Substitutions in a Nanobody Designed Against Pleckstrin Homology Domain-Containing Family J Member 1

The surface covered by this nanobody comprised a helix near the target's N terminus, neighbouring strands with small and aliphatic side chains, and loops carrying both acidic and basic residues. The target was pleckstrin homology domain-containing family J member 1. All structures and changes in binding described here were computed by a predictive model, not measured.

Target sequence: MRYNEKELQALSRQPAEMAAELGMRGPKKGSVVKRRLVKLVVNFLFYFRTDEAEPVGALLLEHCRVTQEEPSGFSISFLEDPERKYHFECCSEEQCQEWMAALRRARWVTSSCGGASSSTGMRSRR

Starting nanobody sequence: EVQLVESGGGVVQPGGSLRLSCAASGFTLSNWYMYWYRQAAGIERELIASISYSGRTYYADSVKGRFTISRDNSENTMYLQMNSLRAEDTGLYYCVKGGSYFDFDQPSADVWGQGTLVTVSS

Here is the predicted structure of the unmutated complex.
């Protein structure tokens, strides 16, 4: 699903499945952990400077892997760009598990935005 | 077809100024994150400036205070005003269109221009 930034800005204002202030570190060499408001909307992960309405970034959760790195920390990496890896620090093990589960579920939503969902009655529990 | 064509590069003395242009076609420039990168000989490309849909800007520390990114939506063109140029600013300057995600620290580079050469020498 392709969004230009104008569309992403609008999407970032929609109700979030999950939102929390997390520690976040990007893939750039030498980057440090910063506090970000992190917001999951559909299959995008938005992150904001605290008390700013406009996101600093938006990650498309497509072709990505969510990995637990620490008891309270996880990472998102992208299969087609191995150096593109984002690290997150949660306040607890429980929060880390909640976020990892939500992010993994969000990867499954990638095809539904265009109304191309599978046939009627499809449920994911098999 | 999406195209980006840079212009305005040239030879300038230290302390001088240049204004780079990036003419975009095939898309509405102002709806996308746009970037300027540069590449000096023998080193990797460096993100130096970006401008968001809302007009928010970012600058690398190496150029902050000297360079200004801007755009003219009626011309579908982005600019880089380069002041107080230094020898280390020498390099090939690229206009870059962002993709369907963005990150100020790790840009989603989708389409690159061919580049315009800036040489700062006495």
């Amino acid at each position: 699903m392709r969004y230009n930034e104008k569309e992403l800005q609008a999407l970032s204002r929609q109700p979030a499945e999950m939102a929390a202030e997390l520690g976040m570190r990007g893939p750039k060499k030498g980057s440090v952990v910063k506090r970000r408001l992190v917001k999951l909307v559909v299959n995008f992960l938005f992150y904001f400077r605290t008390d700013e309405a406009e996101p600093v970034g938006a990650l498309l959760l497509e072709h990505c892997r969510v990995t637990q790195e620490e008891p309270s920390g996880f990472s998102i990496s992208f299969l087609e760009d191995p150096e593109r890896k984002y690290h997150f620090e949660c306040c607890s093990e429980e929060q880390c598990q909640e976020w990892m589960a939500a992010l993994r579920r969000a990867r499954w939503v990638t095809s539904s935005c265009g109304g191309a969902s599978s046939s009627t009655g499809m449920r994911s529990r098999r | 077809e999406v195209q980006l064509v840079e212009s305005g590069g040239g030879v300038v003395q230290p302390g001088g100024s240049l204004r780079l242009s990036c003419a975009a076609s095939g898309f509405t420039l102002s709806n996308w994150y746009m970037y300027w990168y540069r590449q000096a000989a023998g080193i990797e490309r460096e993100l130096i400036a970006s401008i968001s849909y809302s007009g928010r800007t970012y600058y690398a520390d190496s150029v902050k205070g000297r360079f200004t990114i801007s755009r003219d939506n009626s011309e579908n063109t982005m600019y880089l005003q380069m002041n107080s140029l230094r020898a280390e600013d020498t390099g090939l300057y690229y206009c870059v269109k962002g993709g369907s995600y963005f990150d100020f620290d790790q840009p989603s580079a989708d389409v690159w221009g061919q580049g315009t050469l800036v040489t700062v020498s006495s």

Residues are numbered sequentially along each chain, not by an antibody convention. Every substitution was made in the binder's three binding loops, CDR1, CDR2 and CDR3, and each variant was built from and compared with the best design so far.

Variant 1. Tyr58 in CDR2, which had no lasting contact with the target, was changed to Phe. Predicted affinity was essentially unchanged, and the starting design was retained. Phe58 also stayed clear of the target, suggesting that the lost hydroxyl had contributed little.

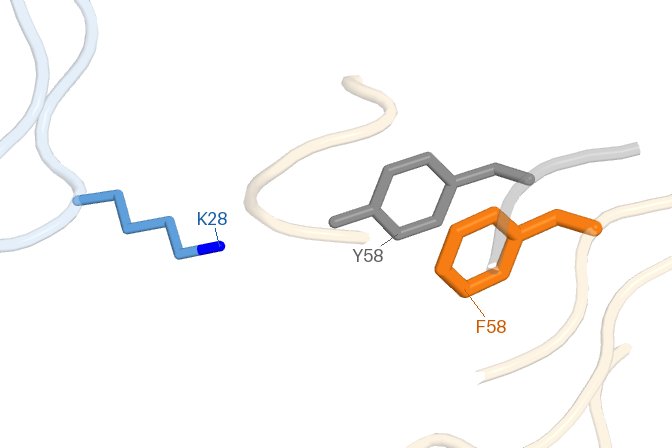
Tyr58 to Phe, with the old side chain in gray, the new one in orange and target Lys28 in blue. These views use one predicted model apiece and draw its polar contacts as dashes; the text follows the consensus of the predictions, so the two can differ.

Variant 2. Gln106 in CDR3, which lay against target loop residues Pro27 and Arg84, was changed to Tyr. The modelled interface improved greatly, and this became the best design so far. Tyr106 kept both contacts and also reached target Asp81, forming a hydrogen bond. The broad ring and its hydroxyl apparently outweighed losses nearby: binder Tyr101 gave up its contact with target Leu59 and its hydrogen bond to Arg84, while binder Phe104 loosened from target Val56.

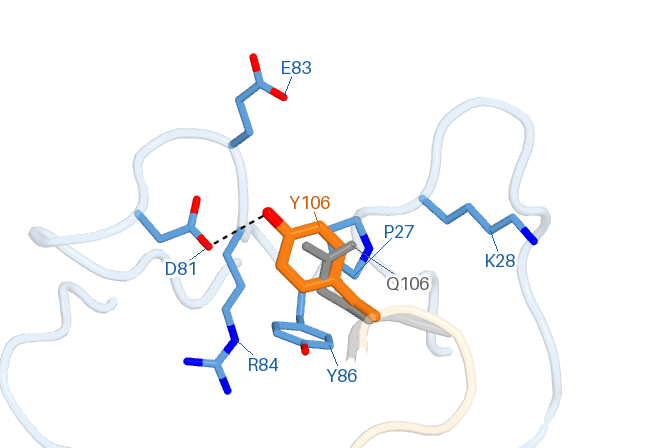
Gln106 to Tyr, with target residues including Pro27, Asp81 and Arg84.

Variant 3. Tyr106, now touching target Pro27, Asp81 and Arg84, was changed to Ile. Predicted affinity fell sharply, so Tyr stayed. Ile106 still met Pro27 and Arg84 but, like Gln, missed Asp81. Hydrophobic bulk alone seemed a poor replacement for a flat ring with a hydrogen-bond donor at its tip.

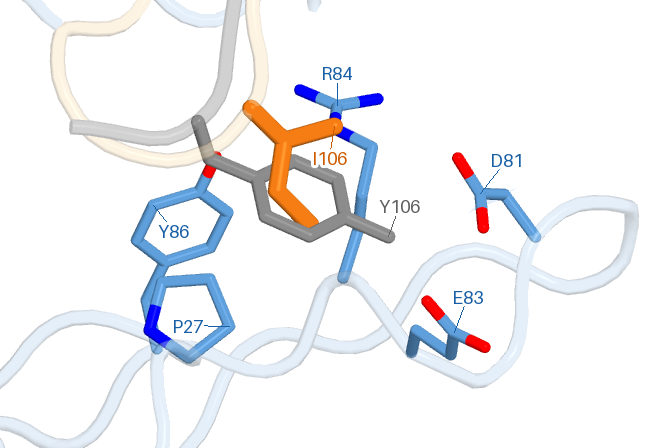
Tyr106 to Ile, shown with target Pro27, Asp81 and Arg84.

Variant 4. Asp110 in CDR3, which had no regular partner on the target, was changed to Gln. The variant was less likely to bind, by the model, and was set aside. Gln110 found no partner either, so direct contacts did not explain the decline.

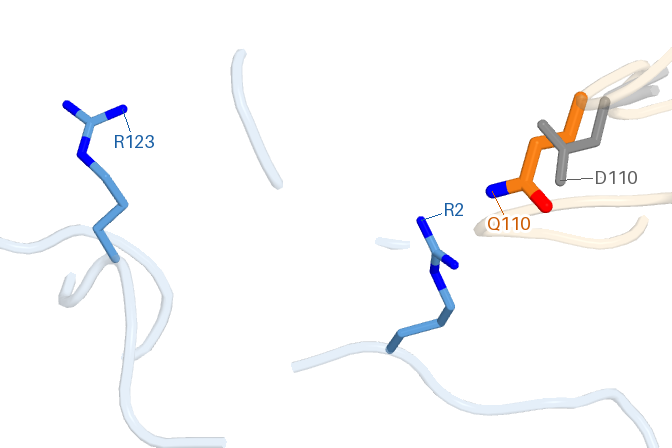
Asp110 to Gln, with target Arg2 and Arg123.

Variant 5. Phe104 in CDR3, which only grazed target strand residue Val56, was changed to Trp. The modelled interface was about as good as before, and Phe was kept. Trp104 merely brushed target Arg49 and Val56, so the larger ring probably buried little additional surface.

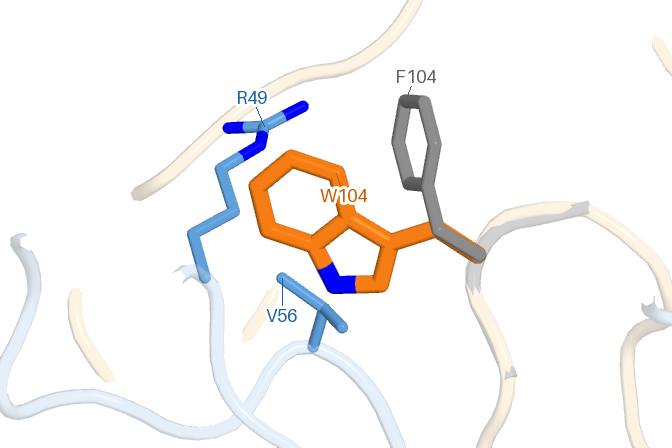
Phe104 to Trp, with target Arg49 and Val56.

Variant 6. Two substitutions were combined, Asn31 to Asp in CDR1 and Phe104 to Glu. Asn31 had rested on target Asn4 and Lys6, with backbone hydrogen bonds to Glu5 and Lys6, while Phe104 had skimmed target Val56. Predicted affinity rose, and both were carried forward. Asp31 preserved the old contacts. Glu104 formed a salt bridge with target Arg49 and settled against Val56, bonding backbone to backbone, while binder Asp103 shifted from target Tyr86 toward Tyr47. The salt bridge offered a plausible explanation, but an acid beside a lysine at the start of a helix could also have helped, and neither substitution was tested alone.

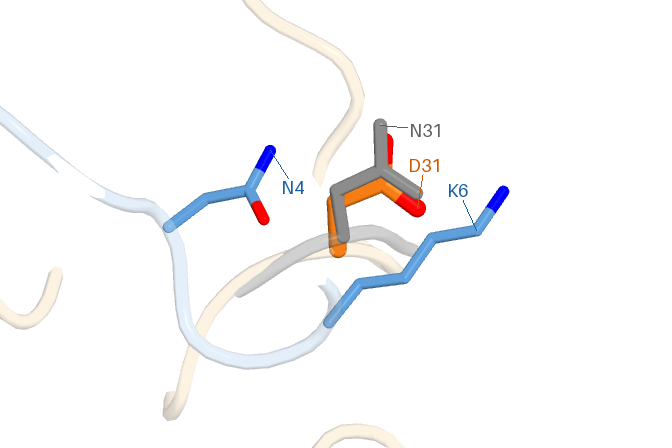
Asn31 to Asp, with target Asn4 and Lys6.

Variant 7. Tyr101 in CDR3, which leaned on target Arg84, was changed to Phe. Predicted affinity held level, and the substitution was not adopted. Phe101 made the same contact, implying that the hydroxyl was dispensable in this setting.

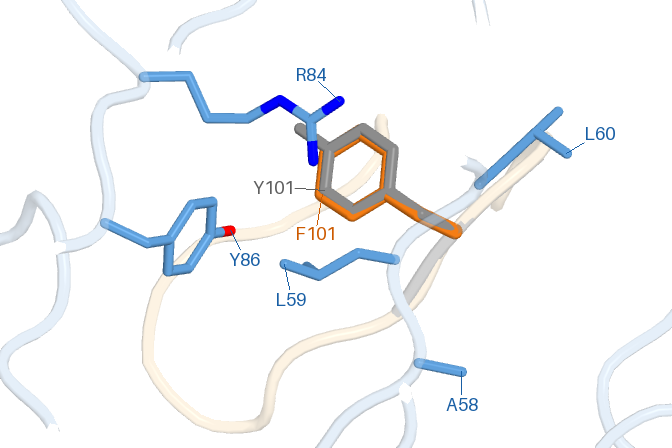
Tyr101 to Phe, with target residues including Leu59, Arg84 and Tyr86.

Variant 8. Tyr53 to Gln in CDR2 was paired with Gly99 to Ile in CDR3. Tyr53 had covered target Glu5 and Lys6, its backbone hydrogen-bonded to Glu5, and Gly99 had lightly touched target Tyr3. The modelled interface deteriorated severely, and both were discarded. Gln53 kept the old contacts and added target Gln9, but Ile99 made no stable contact, and binder Trp32 lost its hold on Tyr3. A branched side chain in place of glycine may have distorted the loop, although removal of the ring at position 53 could also have been responsible.

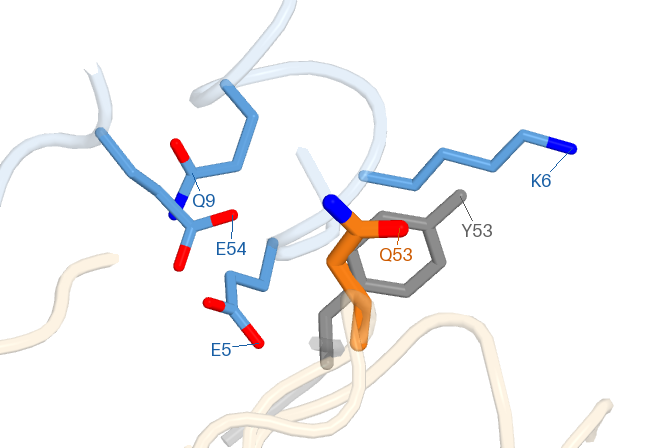
Tyr53 to Gln, with target Glu5, Lys6, Gln9 and Glu54.

Variant 9. Arg56 to Gly in CDR2 was paired with Glu104 to Tyr. Arg56 had formed a salt bridge with target Glu52 and lain against Glu54, close to the like charge of Arg49; Glu104 had engaged target Arg49 and Val56. The result was expected to be a much weaker binder and was dropped. Gly56 lost touch with the target, Tyr104 retained only its packing against Val56, and binder Phe102 parted from target Glu5. Losing the salt bridges probably mattered, but the cost could not be divided between the substitutions.

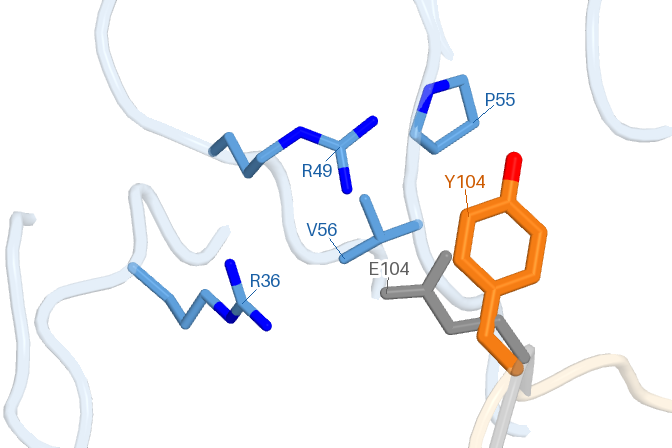
Glu104 to Tyr, with target Arg36, Arg49, Pro55 and Val56.

Variant 10. Ser52 in CDR2, in marginal contact with target Glu5 and Glu54, was changed to His. Predicted affinity fell, and Ser remained. His52 pressed against Glu5 and hydrogen-bonded to it, yet binder Trp32 came away from target Tyr3. The larger side chain may have gained its bond at the expense of the surrounding fit.

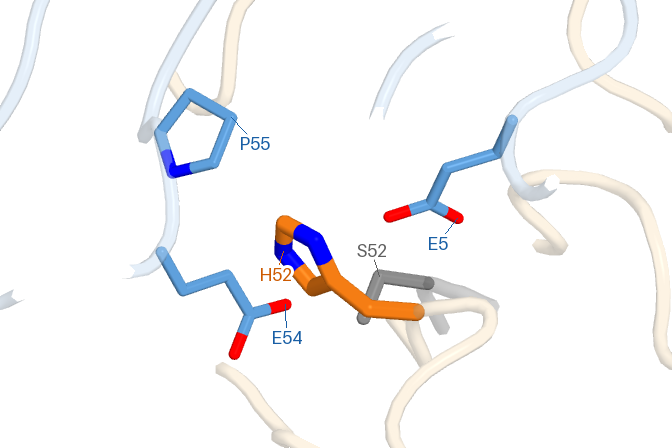
Ser52 to His, with target Glu5, Glu54 and Pro55.

Variant 11. Arg56, paired with target Glu52 and resting on Glu54, was changed to Lys. By the model, binding was about equally likely, so Arg was retained. Lys56 formed salt bridges with both glutamates and remained near target Arg49. Either long, positive side chain appeared to suit this acidic loop.

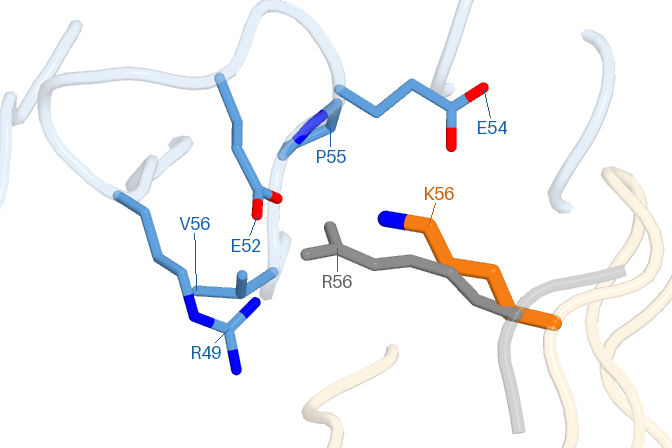
Arg56 to Lys, with target residues including Arg49, Glu52 and Glu54.

Variant 12. Tyr53, lying over Glu5 and Lys6 of the target helix, was changed to Phe. There was no appreciable change in predicted affinity, and Tyr stayed. Phe53 reproduced both the packing and the backbone hydrogen bond to Glu5, neither of which seemed to need the hydroxyl.

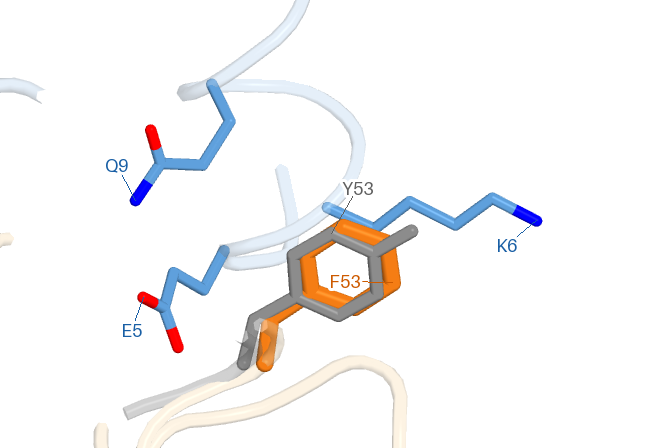
Tyr53 to Phe, with target Glu5, Lys6 and Gln9.

Variant 13. Tyr33 in CDR1, which flanked target Glu5 and hydrogen-bonded to it through the backbone, was changed to Leu. The modelled interface deteriorated, and the variant was rejected. Leu33 kept the backbone bond but no longer packed against Glu5, suggesting that the shorter, branched side chain covered the glutamate less well.

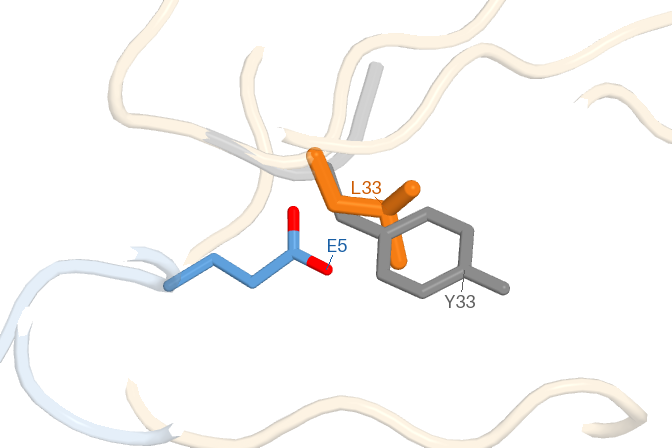
Tyr33 to Leu, with target Glu5.

Variant 14. Arg56, the partner of target Glu52 and Glu54, was changed to Asp. The model made this variant far less likely to bind, and Arg was kept. Asp56 formed no salt bridge and placed a negative charge beside Glu54. Given that Lys had been tolerated, the likely cause was the exchange of attraction for repulsion.

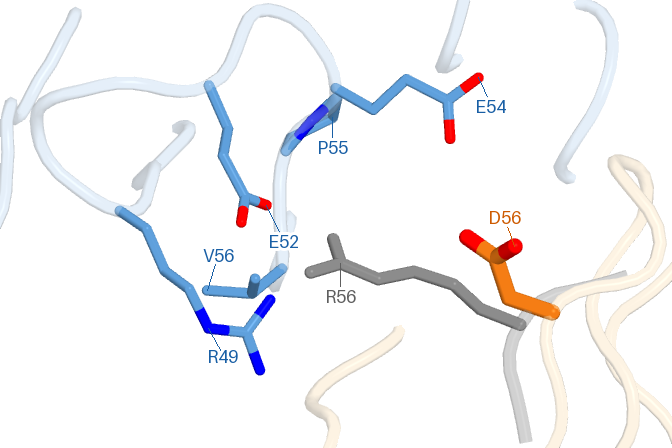
Arg56 to Asp, with target residues including Arg49, Glu52 and Glu54.

Variant 15. Tyr101, still resting against target Arg84, was changed to Asp. The variant was expected to be a stronger binder and became the best design so far. Asp101 formed a salt bridge with Arg84 and touched target Leu59, while binder Ser100 gained a hydrogen bond to the backbone of target Tyr3. A complementary charge apparently served Arg84 better than either aromatic ring had. Binder Asp103 also regained target Tyr86, but that had happened in several unfavourable variants too.

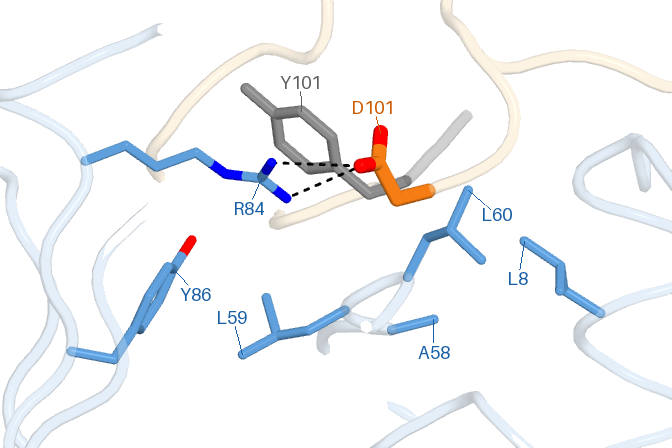
Tyr101 to Asp, with target residues including Leu59, Arg84 and Tyr86.

Variant 16. Tyr33, packed against target Glu5 and bonded to it through the backbone, was changed to His. Predicted affinity dropped steeply, so Tyr was retained. His33 kept both interactions and even added a hydrogen bond to Glu5, leaving the loss unexplained by the contacts.

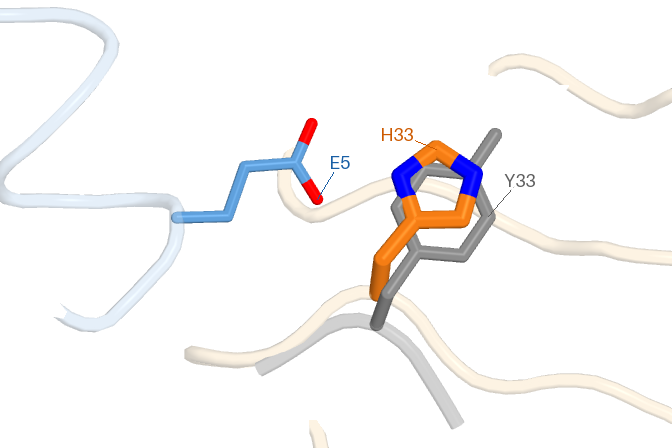
Tyr33 to His, with target Glu5.

The best design overall was variant 15, which carried Asn31 to Asp, Tyr101 to Asp, Phe104 to Glu and Gln106 to Tyr. Its interface was modelled with confidence, and it was expected to be a much stronger binder than the starting design.

Final nanobody sequence: EVQLVESGGGVVQPGGSLRLSCAASGFTLSDWYMYWYRQAAGIERELIASISYSGRTYYADSVKGRFTISRDNSENTMYLQMNSLRAEDTGLYYCVKGGSDFDEDYPSADVWGQGTLVTVSS

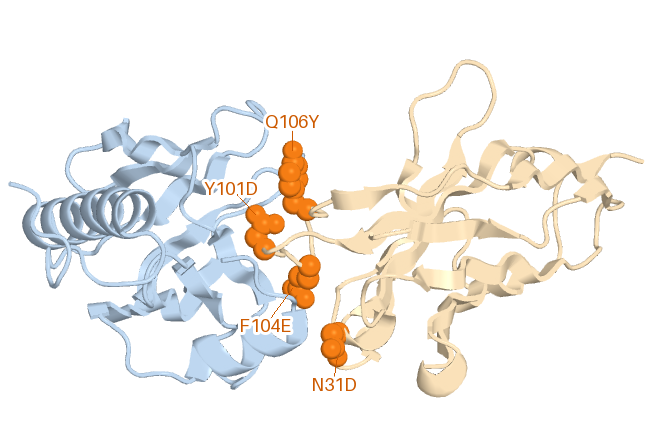
The final complex, with the target in pale blue, the binder in pale orange and the side chains that differ from the start as orange spheres.

Against this target, the predictions favoured a hydrophobic centre surrounded by matched charges. Binder Phe102 lay against target Glu5, Leu8 and the stretch from Pro55 to Ala58, while binder Asp103 hydrogen-bonded to target Tyr47 and Tyr86; neither was varied, so their importance was inferred from contacts alone. Around them, the preferred binder residues were Tyr106 for target Pro27, Asp81 and Arg84, Asp101 for target Arg84, and Arg or Lys at 56 for target Glu52 and Glu54. Binder Asp31 and Glu104, facing target Lys6 and Arg49 respectively, were favoured as a pair. Along the target helix, the model preferred binder Tyr33 and a small Ser52, and accepted either Tyr or Phe at 53.

The predictions argued against an acid at binder position 56, Ile at 106, Leu or His at 33, His at 52 and Gln at 110, as well as the combinations of Gln53 with Ile99 and Gly56 with Tyr104. They favoured pairing the charges on the target's loops, whereas neither histidine that added a hydrogen bond to target Glu5 improved the modelled interface.